# A minibinder against PTS sugar transporter subunit IIA

The binder covered a surface of helices and loops, with hydrophobic side chains lying among charged and polar ones, on PTS sugar transporter subunit IIA from Pediococcus acidilactici. The sequence used may be a single domain of that protein.

Target sequence: MDPQLIQIDSVKKSYVTVLEEIVGSLTKQNILVNNPKILEMLVEREKMASTALNVVAIPHIAPNYVQKSAIALWLVPQGVQWLGNTVYVVIFLALTREQVAASREVYKILNRMVENTAFCQQLAQVATASKAMEHIQKFIQKEGD

Starting binder, 77 residues: NEEKEIKEFLKELRKSDFMLLIGGFLLIDAIKELPKKEAKKLLKVVEEVLDEFEKEDPKNKYTKKVKKYLKKVKKKR

Co-folded model of the target and the binder:
């Protein structure tokens, strides 16, 4: 996981603003195609069926908008209202078609995170992207063993 | 071919309710952006698999959530 894909956001924001920031970052890094409709599509997708699960939101986009696969992590210590849920961890999945089928281990880790509220709240409180990566790596190793 | 891959993918995800929800959402969102004819065919396959899952475990709320989303996707064209 690239540290540039981890953001700690201590300012209270709407979920639309969080999505806008993620899309801007991923577009600048050439992960997403530069398409001005992507934000609107993501917001409409959330309204159809929220991607929030427990205290985690897992927004994602169809592979035809993805130039290279990446997982972006936005940590929101104060929480963000994701429709019917307050979430502290936002995990954006930008996966190519091949990676959607190939990323079963990612889905297992996401499942474990969603089920562990304490871990997610602790993760959202770390001060730096580097510490967030360490926290996630320890979580993966401890549960995967 | 593609139908077989979808069935195998969903069956593997079935091991965990959250994996089914996450993987099901990703799969449906990927399929719906395919050309209309192909998308319609593959979404029907997904629906058939989810119907089988619901028969096997009628109380599973995550299967129901994925089916509910699929219904909305099929309506919105």
């Amino acid at each position: 996981m690239d540290p540039q894909l981890i953001q700690i956001d201590s300012v209270k924001k709407s979920y639309v603003t969080v999505l806008e920031e993620i899309v801007g970052s991923l577009t600048k890094q050439n992960i997403l195609v530069n398409n001005p409709k992507i934000l609107e599509m993501l917001v409409e997708r959330e309204k159809m069926a929220s991607t929030a699960l427990n205290v985690v939101a897992i927004p994602h986009i169809a592979p035809n908008y993805v130039q290279k696969s990446a997982i972006a992590l936005w940590l929101v210590p104060q929480g963000v209202q994701w429709l019917g849920n307050t979430v502290y961890v936002v995990i954006f999945l930008a996966l190519t078609r091949e990676q959607v089928a190939a990323s079963r281990e990612v889905y297992k880790i996401l499942n474990r995170m969603v089920e562990n509220t304490a871990f997610c709240q602790q993760l959202a409180q770390v001060a730096t992207a580097s510490k967030a990566m360490e926290h996630i790596q320890k979580f993966i190793q401890k549960e995967g063993d | 071919n593609e139908e077989k891959e979808i069935k195998e993918f969903l069956k593997e995800l079935r091991k965990s309710d959250f994996m089914l929800l996450i993987g099901g959402f990703l799969l449906i969102d990927a399929i719906k952006e395919l050309p209309k004819k192909e998308a319609k065919k593959l979404l029907k396959v997904v629906e058939e698999v989810l119907d089988e899952f619901e028969k096997e475990d009628p109380k599973n709320k995550y299967t129901k959530k994925v089916k509910k989303y699929l219904k909305k996707v099929k309506k919105k064209r």

The binder's second helix made most of the contacts, reaching from the target's Val114 and Glu115, past Tyr107 and His60, to Pro63 and Asn64. Its first helix lay beside the target's Arg104, Tyr107 and Asn111, and its fourth met Arg45, Met48 and Ala49.

All structures and binding effects described here were computed, and none was measured in a laboratory. Each candidate carried one mutation in the binder and was compared with the template, the best design up to that point.

## Ser16Ala

As a result of Ser16Ala, predicted affinity was neither gained nor lost. Ser16, in the binder's first helix, had formed a hydrogen bond with the target's Asn111. Alanine lacks the hydroxyl and made no steady contact, while the binder's Ile22 picked up the target's Tyr107. The hydrogen bond appeared dispensable, and the template was kept.

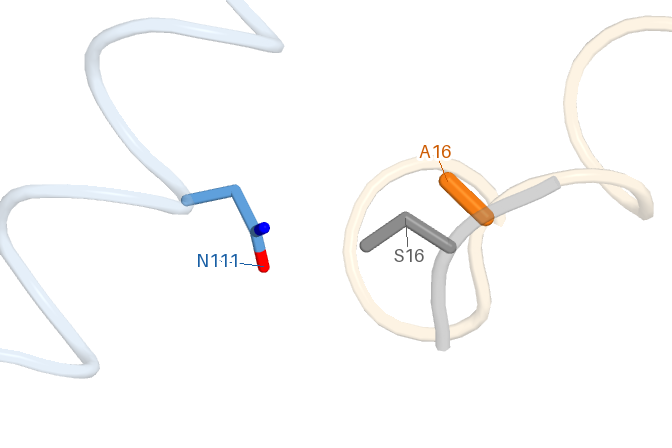
Ser16Ala beside the target's Asn111, with the old side chain in gray, the new one in orange and the target in blue. Dashes in these pictures mark polar contacts in a single prediction; the text follows the consensus of the predictions, so the two can differ.

## Phe18Leu

Adding Phe18Leu made no real difference to modelled binding. At the start of the second helix, Phe18 had rested against the target's Asn111, Val114 and Glu115, and leucine kept all but Val114. Elsewhere, the binder's Lys76 gained a salt bridge to the target's Glu44, and Ser16 lost its hydrogen bond. A smaller hydrophobic side chain seemed adequate, but it was not adopted.

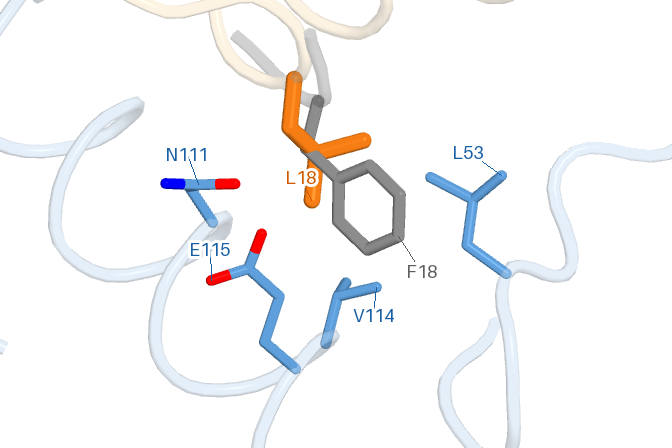
Phe18Leu with the target's Leu53, Asn111, Val114 and Glu115.

## Ile22Leu

With Ile22Leu, the candidate was predicted to be on par with the template. In the second helix, isoleucine had touched the target's Leu53, Ile58 and Leu110, whereas leucine met Leu93 and Tyr107. The binder's Phe18 took up Leu53 and Leu110 and let go of Glu115. One set of hydrophobic contacts had apparently been traded for another of similar worth, and Ile22 stayed.

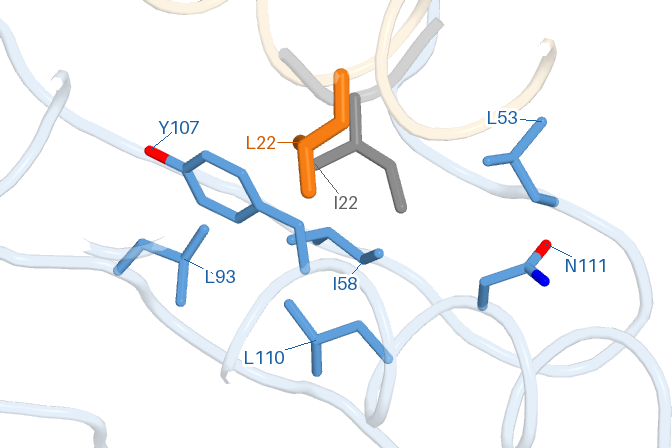
Ile22Leu among the target's Leu53, Ile58, Leu93, Tyr107 and Leu110.

## Leu26Met

Leu26Met was expected to leave the target with an essentially unchanged partner. Midway along the second helix, Leu26 had packed against the target's His60, Leu93 and Tyr107. The longer, flexible methionine kept these and reached Leu95 and Val100, and the binder's Ile22 also met Tyr107. The wider reach brought no evident benefit, so the template stood.

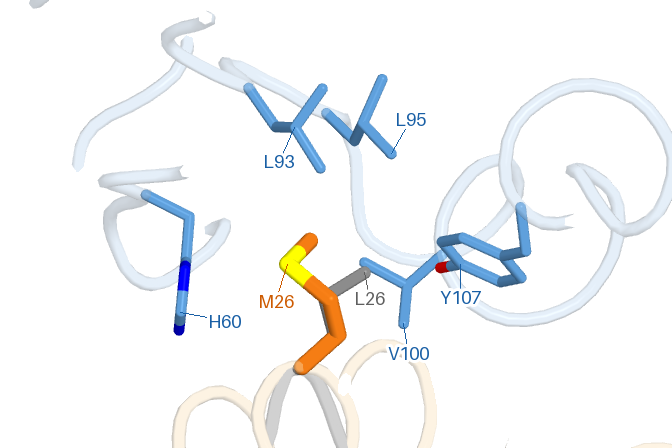
Leu26Met with the target's His60, Leu93, Leu95, Val100 and Tyr107.

## Glu12Gln

Glu12Gln brought neither a gain nor a loss in computed affinity. Glu12, in the first helix, had formed a salt bridge with the target's Arg104, and neutral glutamine made a hydrogen bond instead. The binder's Met19 also reached Arg104, while Ser16 lost its bond to the target's Asn111 and Ile22 left Leu53. An uncharged polar partner seemed enough for this arginine, though the template retained glutamate.

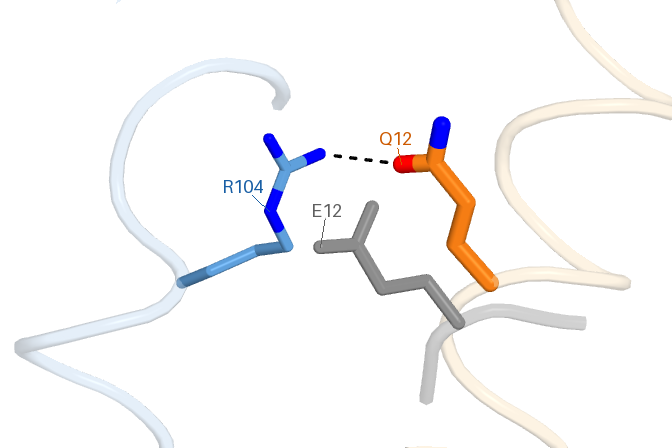
Glu12Gln next to the target's Arg104.

## Glu33Arg

Adding Glu33Arg was predicted to make binding far weaker. Glu33, at the end of the second helix, had lain against the target's Ala62 and Asn64. With arginine, the binder could not be placed reliably, so no new contacts could be read. A longer, positive side chain may have been unwelcome near the target's Arg97, but this remained conjecture. The mutation was dropped.

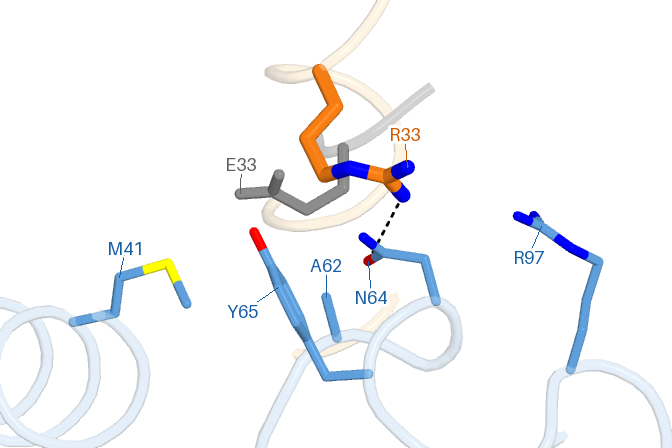
Glu33Arg with the target's Ala62, Asn64, Tyr65 and Arg97.

## Lys36Asp

Lys36Asp gave a candidate expected to bind about as well as the template. Neither side chain at this third-helix position had a steady contact with the target, which probably explained why reversing the charge mattered little. Elsewhere, the binder's Phe18 exchanged the target's Glu115 for Leu53 and Leu110, and Lys76 paired with the target's Glu44. The template was unchanged.

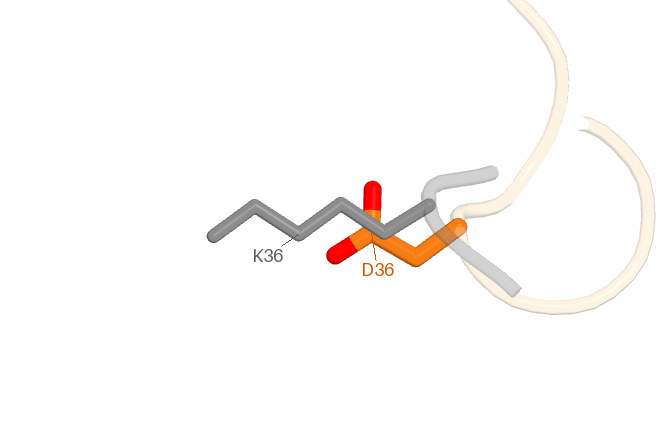
Lys36Asp, with no target residue near enough to be drawn.

## Leu26Val

With Leu26Val engineered in, the binder was predicted to be a far tighter partner. Valine kept leucine's contacts with the target's His60 and Tyr107 but exchanged Leu93 for Val100. The binder's Phe18 gained the target's Leu53, and Ile22 gained Tyr107.

Methionine had also reached Val100 and brought Ile22 against Tyr107 without benefit, so those contacts alone were an unlikely explanation. More plausibly, the short, branched valine let the helix seat better than either longer side chain did. This candidate became the template.

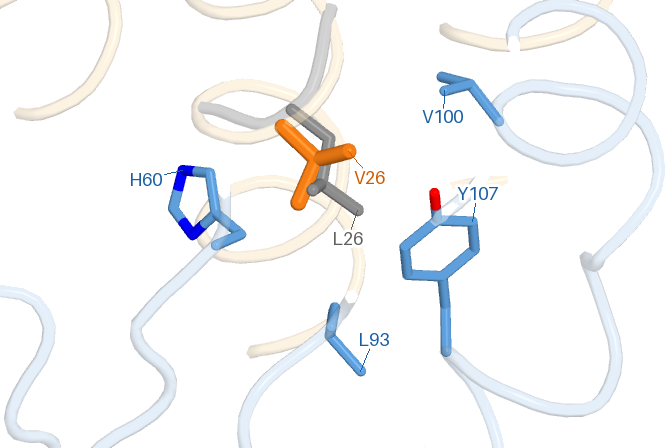
Leu26Val with the target's His60, Leu93, Val100 and Tyr107.

## Met19Phe

As a result of Met19Phe, much of the predicted affinity was lost. Met19, early in the second helix, had packed against the target's Tyr107, Lys108 and Asn111. Phenylalanine made no steady contact, and the binder's Leu13 lost Tyr107 as well. The rigid ring probably could not fit where the flexible chain had, displacing this part of the binder. Methionine was retained.

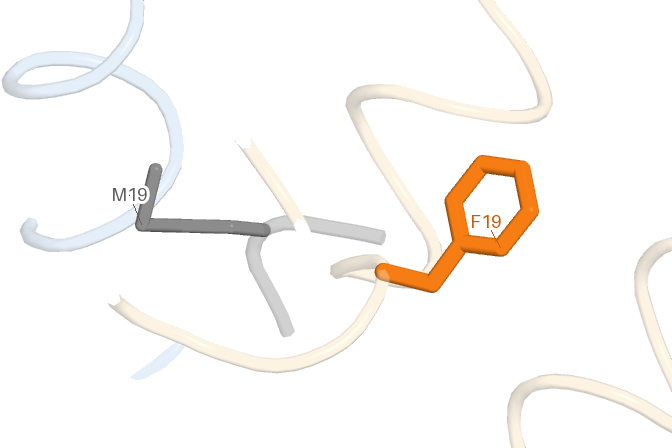
Met19Phe, with the old binder superimposed on the new pose and no target residue close enough to show.

## Ala30Phe

Adding Ala30Phe made modelled binding much weaker. Late in the second helix, Ala30 had sat against the target's Pro63. Phenylalanine kept that contact and added Arg97, but the binder's Glu33 lost a backbone hydrogen bond with the target's Asn64. The ring may have propped this end of the helix away from the surface, and it was not carried forward.

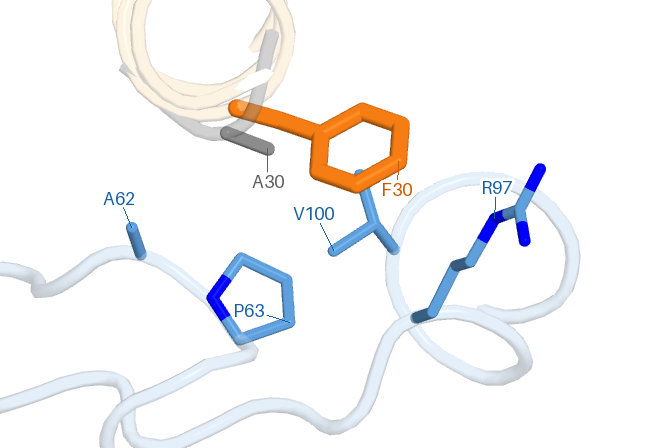
Ala30Phe with the target's Ala62, Pro63, Arg97 and Val100.

## Gly23Phe

Gly23Phe produced what was likely a far poorer binder, by prediction. Gly23, in the second helix, had only grazed the target's Tyr107, and phenylalanine packed against it. The binder's Met19 gained a backbone hydrogen bond with the target's Asn111, but Leu13 lost Tyr107 and Phe18 lost its packing on Asn111. Glycine had presumably left room that its neighbors needed, and it stayed in the template.

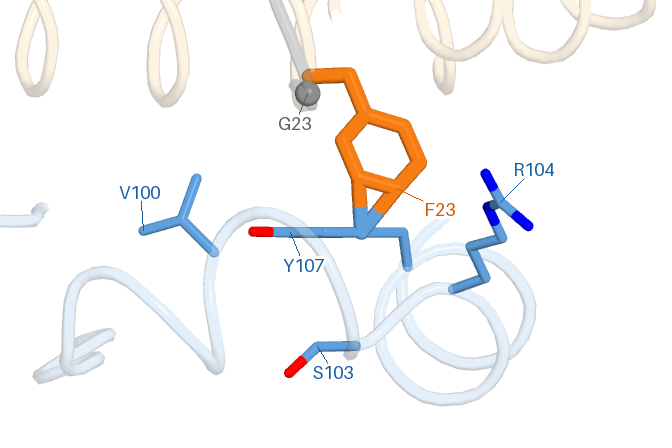
Gly23Phe with the target's Val100, Ser103, Arg104 and Tyr107.

## Asp17Lys

With Asp17Lys, the target was expected to find the binder neither a tighter nor a looser partner. Asp17, in the loop between the first two helices, had no steady target contact, and lysine merely brushed the target's Asn111 and Glu115. The positive charge formed no salt bridge with that glutamate, and the template was kept.

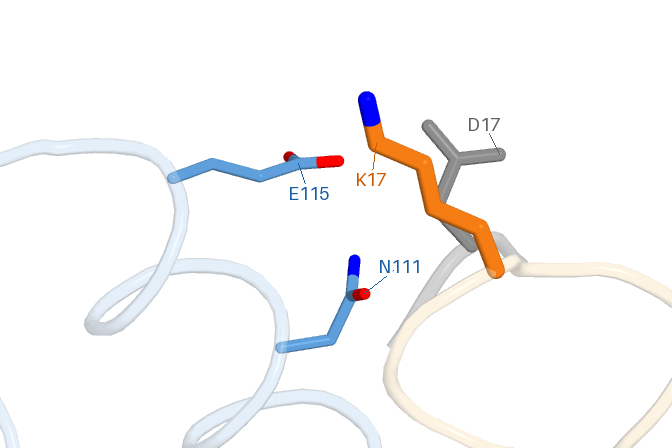
Asp17Lys near the target's Asn111 and Glu115.

## Asp17Ser

Asp17Ser led to a loss of predicted affinity. Where aspartate had made no lasting contact, serine only skimmed the target's Asn111 and Glu115, just as lysine had. The contacts did not explain the difference, and loss of the negative charge could not either, since lysine had been tolerated. Aspartate remained.

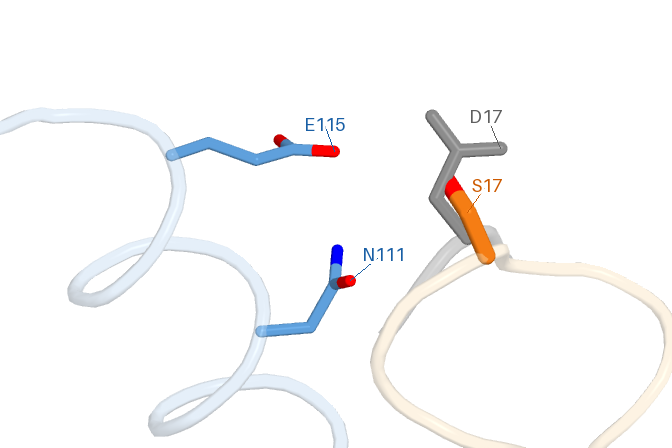
Asp17Ser near the target's Asn111 and Glu115.

## Leu13Met

Adding Leu13Met was predicted to make binding tighter. Both side chains at this first-helix position packed against the target's Tyr107, and with methionine the binder's Met19 gained a backbone hydrogen bond with the target's Asn111. That bond had also appeared with Gly23Phe, so it was no guarantee of improvement. The flexible methionine may simply have fitted the tyrosine ring better. This candidate became the template.

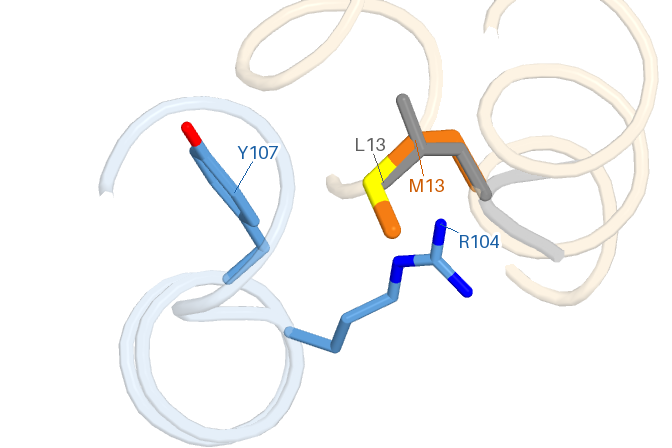
Leu13Met beside the target's Arg104 and Tyr107.

## Phe18Asp

Phe18Asp gave a candidate computed to be a much poorer binder than the template. Phe18 had covered the target's Leu53, Asn111, Val114 and Glu115, with a backbone hydrogen bond to Asn111. Aspartate touched only Lys108 and Asn111. The binder's Met13 and Met19 shifted onto the target's Arg104, Met19 lost its hold on Asn111, and Ile22 left Leu53 for Asn111.

Since leucine had been tolerated, the site seemed to need a hydrophobic side chain more than an aromatic one. A carboxylate would suit the target's Leu53, Val114 and acidic Glu115 poorly. Phenylalanine was retained.

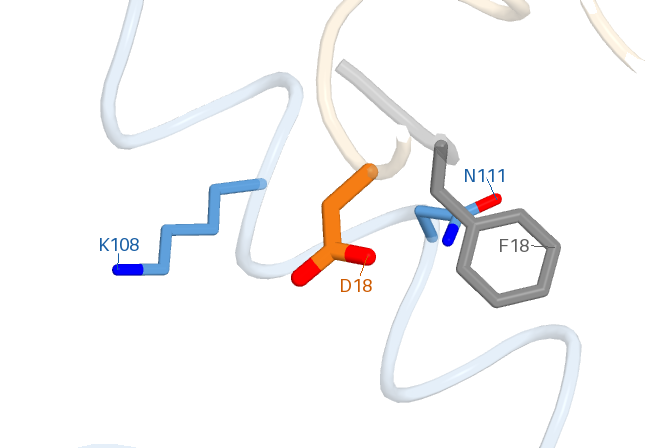
Phe18Asp with the target's Lys108 and Asn111, the old binder overlaid on the new pose.

## Ser16Leu

Engineering in Ser16Leu made the binder a tighter partner in the predictions. In this template, Ser16 had scarcely reached the target's Asn111. Leucine packed against Tyr107, Lys108 and Asn111 and made a backbone hydrogen bond with Asn111. The binder's Met19 traded the target's Lys108 for Leu110, Ile22 traded Tyr107 and Leu110 for Thr51, and Phe25 gained Arg45.

Alanine had changed little in the starting design, which suggested that the benefit came from a nonpolar side chain long enough to reach the target's helix. Leu16 joined the template.

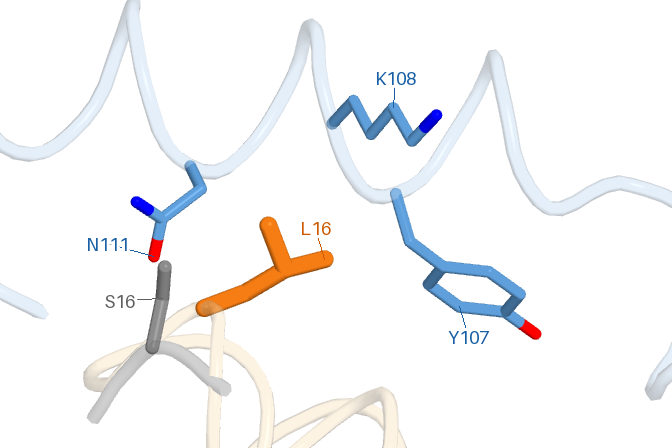
Ser16Leu with the target's Tyr107, Lys108 and Asn111.

## Lys72Asp

As a result of Lys72Asp, modelled affinity stayed about the same. Lys72, in the fourth helix, had packed against the target's Met48 and formed a hydrogen bond with its backbone. The shorter aspartate hardly touched that residue. These peripheral contacts seemed to contribute little, and the template kept lysine.

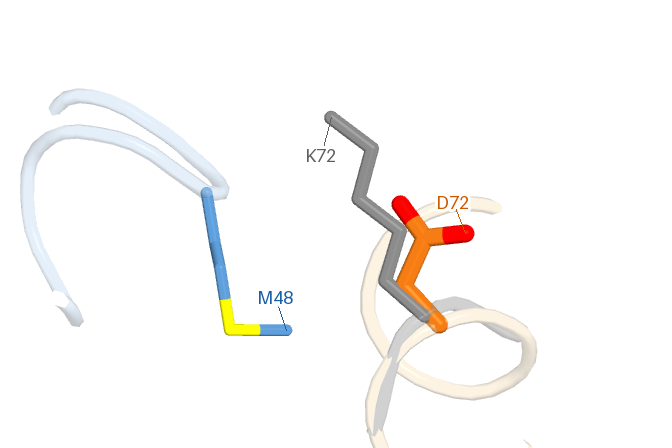
Lys72Asp beside the target's Met48.

## The design with Leu13Met, Ser16Leu and Leu26Val

The best design combined these three mutations. It was predicted to bind far better than the starting binder, with a confidently modelled interface.

Final sequence: NEEKEIKEFLKEMRKLDFMLLIGGFVLIDAIKELPKKEAKKLLKVVEEVLDEFEKEDPKNKYTKKVKKYLKKVKKKR

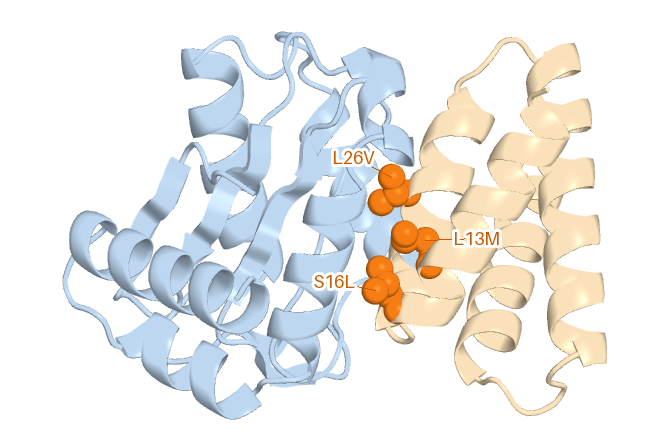
The whole final complex, with the target in pale blue, the binder in pale orange and the side chains that differ from the start as orange spheres.

## What the target wants from a binder

The predictions favored hydrophobic side chains around the target's Tyr107 and Asn111: methionine at binder positions 13 and 19, leucine at 16, and phenylalanine or leucine at 18. Binder position 22, near the target's Leu53 and Ile58, accepted isoleucine or leucine. At position 26, facing the target's His60 and Val100, compact valine was strongly preferred to leucine, which methionine had only matched.

The binder's Asp29 paired with the target's Arg45 and His60, while Phe9, Leu21, Phe25 and Tyr69 added packing. None of these was mutated, so their importance remained untested. The salt bridge from binder Glu12 and the contacts of Lys72 appeared dispensable, and position 36 tolerated charge reversal.

The predictions disfavored phenylalanine at binder positions 19, 23 and 30, where flexible methionine and small glycine and alanine, respectively, did much better. They also argued against aspartate at 18, arginine at 33 and, for no clear reason, serine at 17. Overall, they favored nonpolar side chains sized to the available space over bulk that merely added contacts.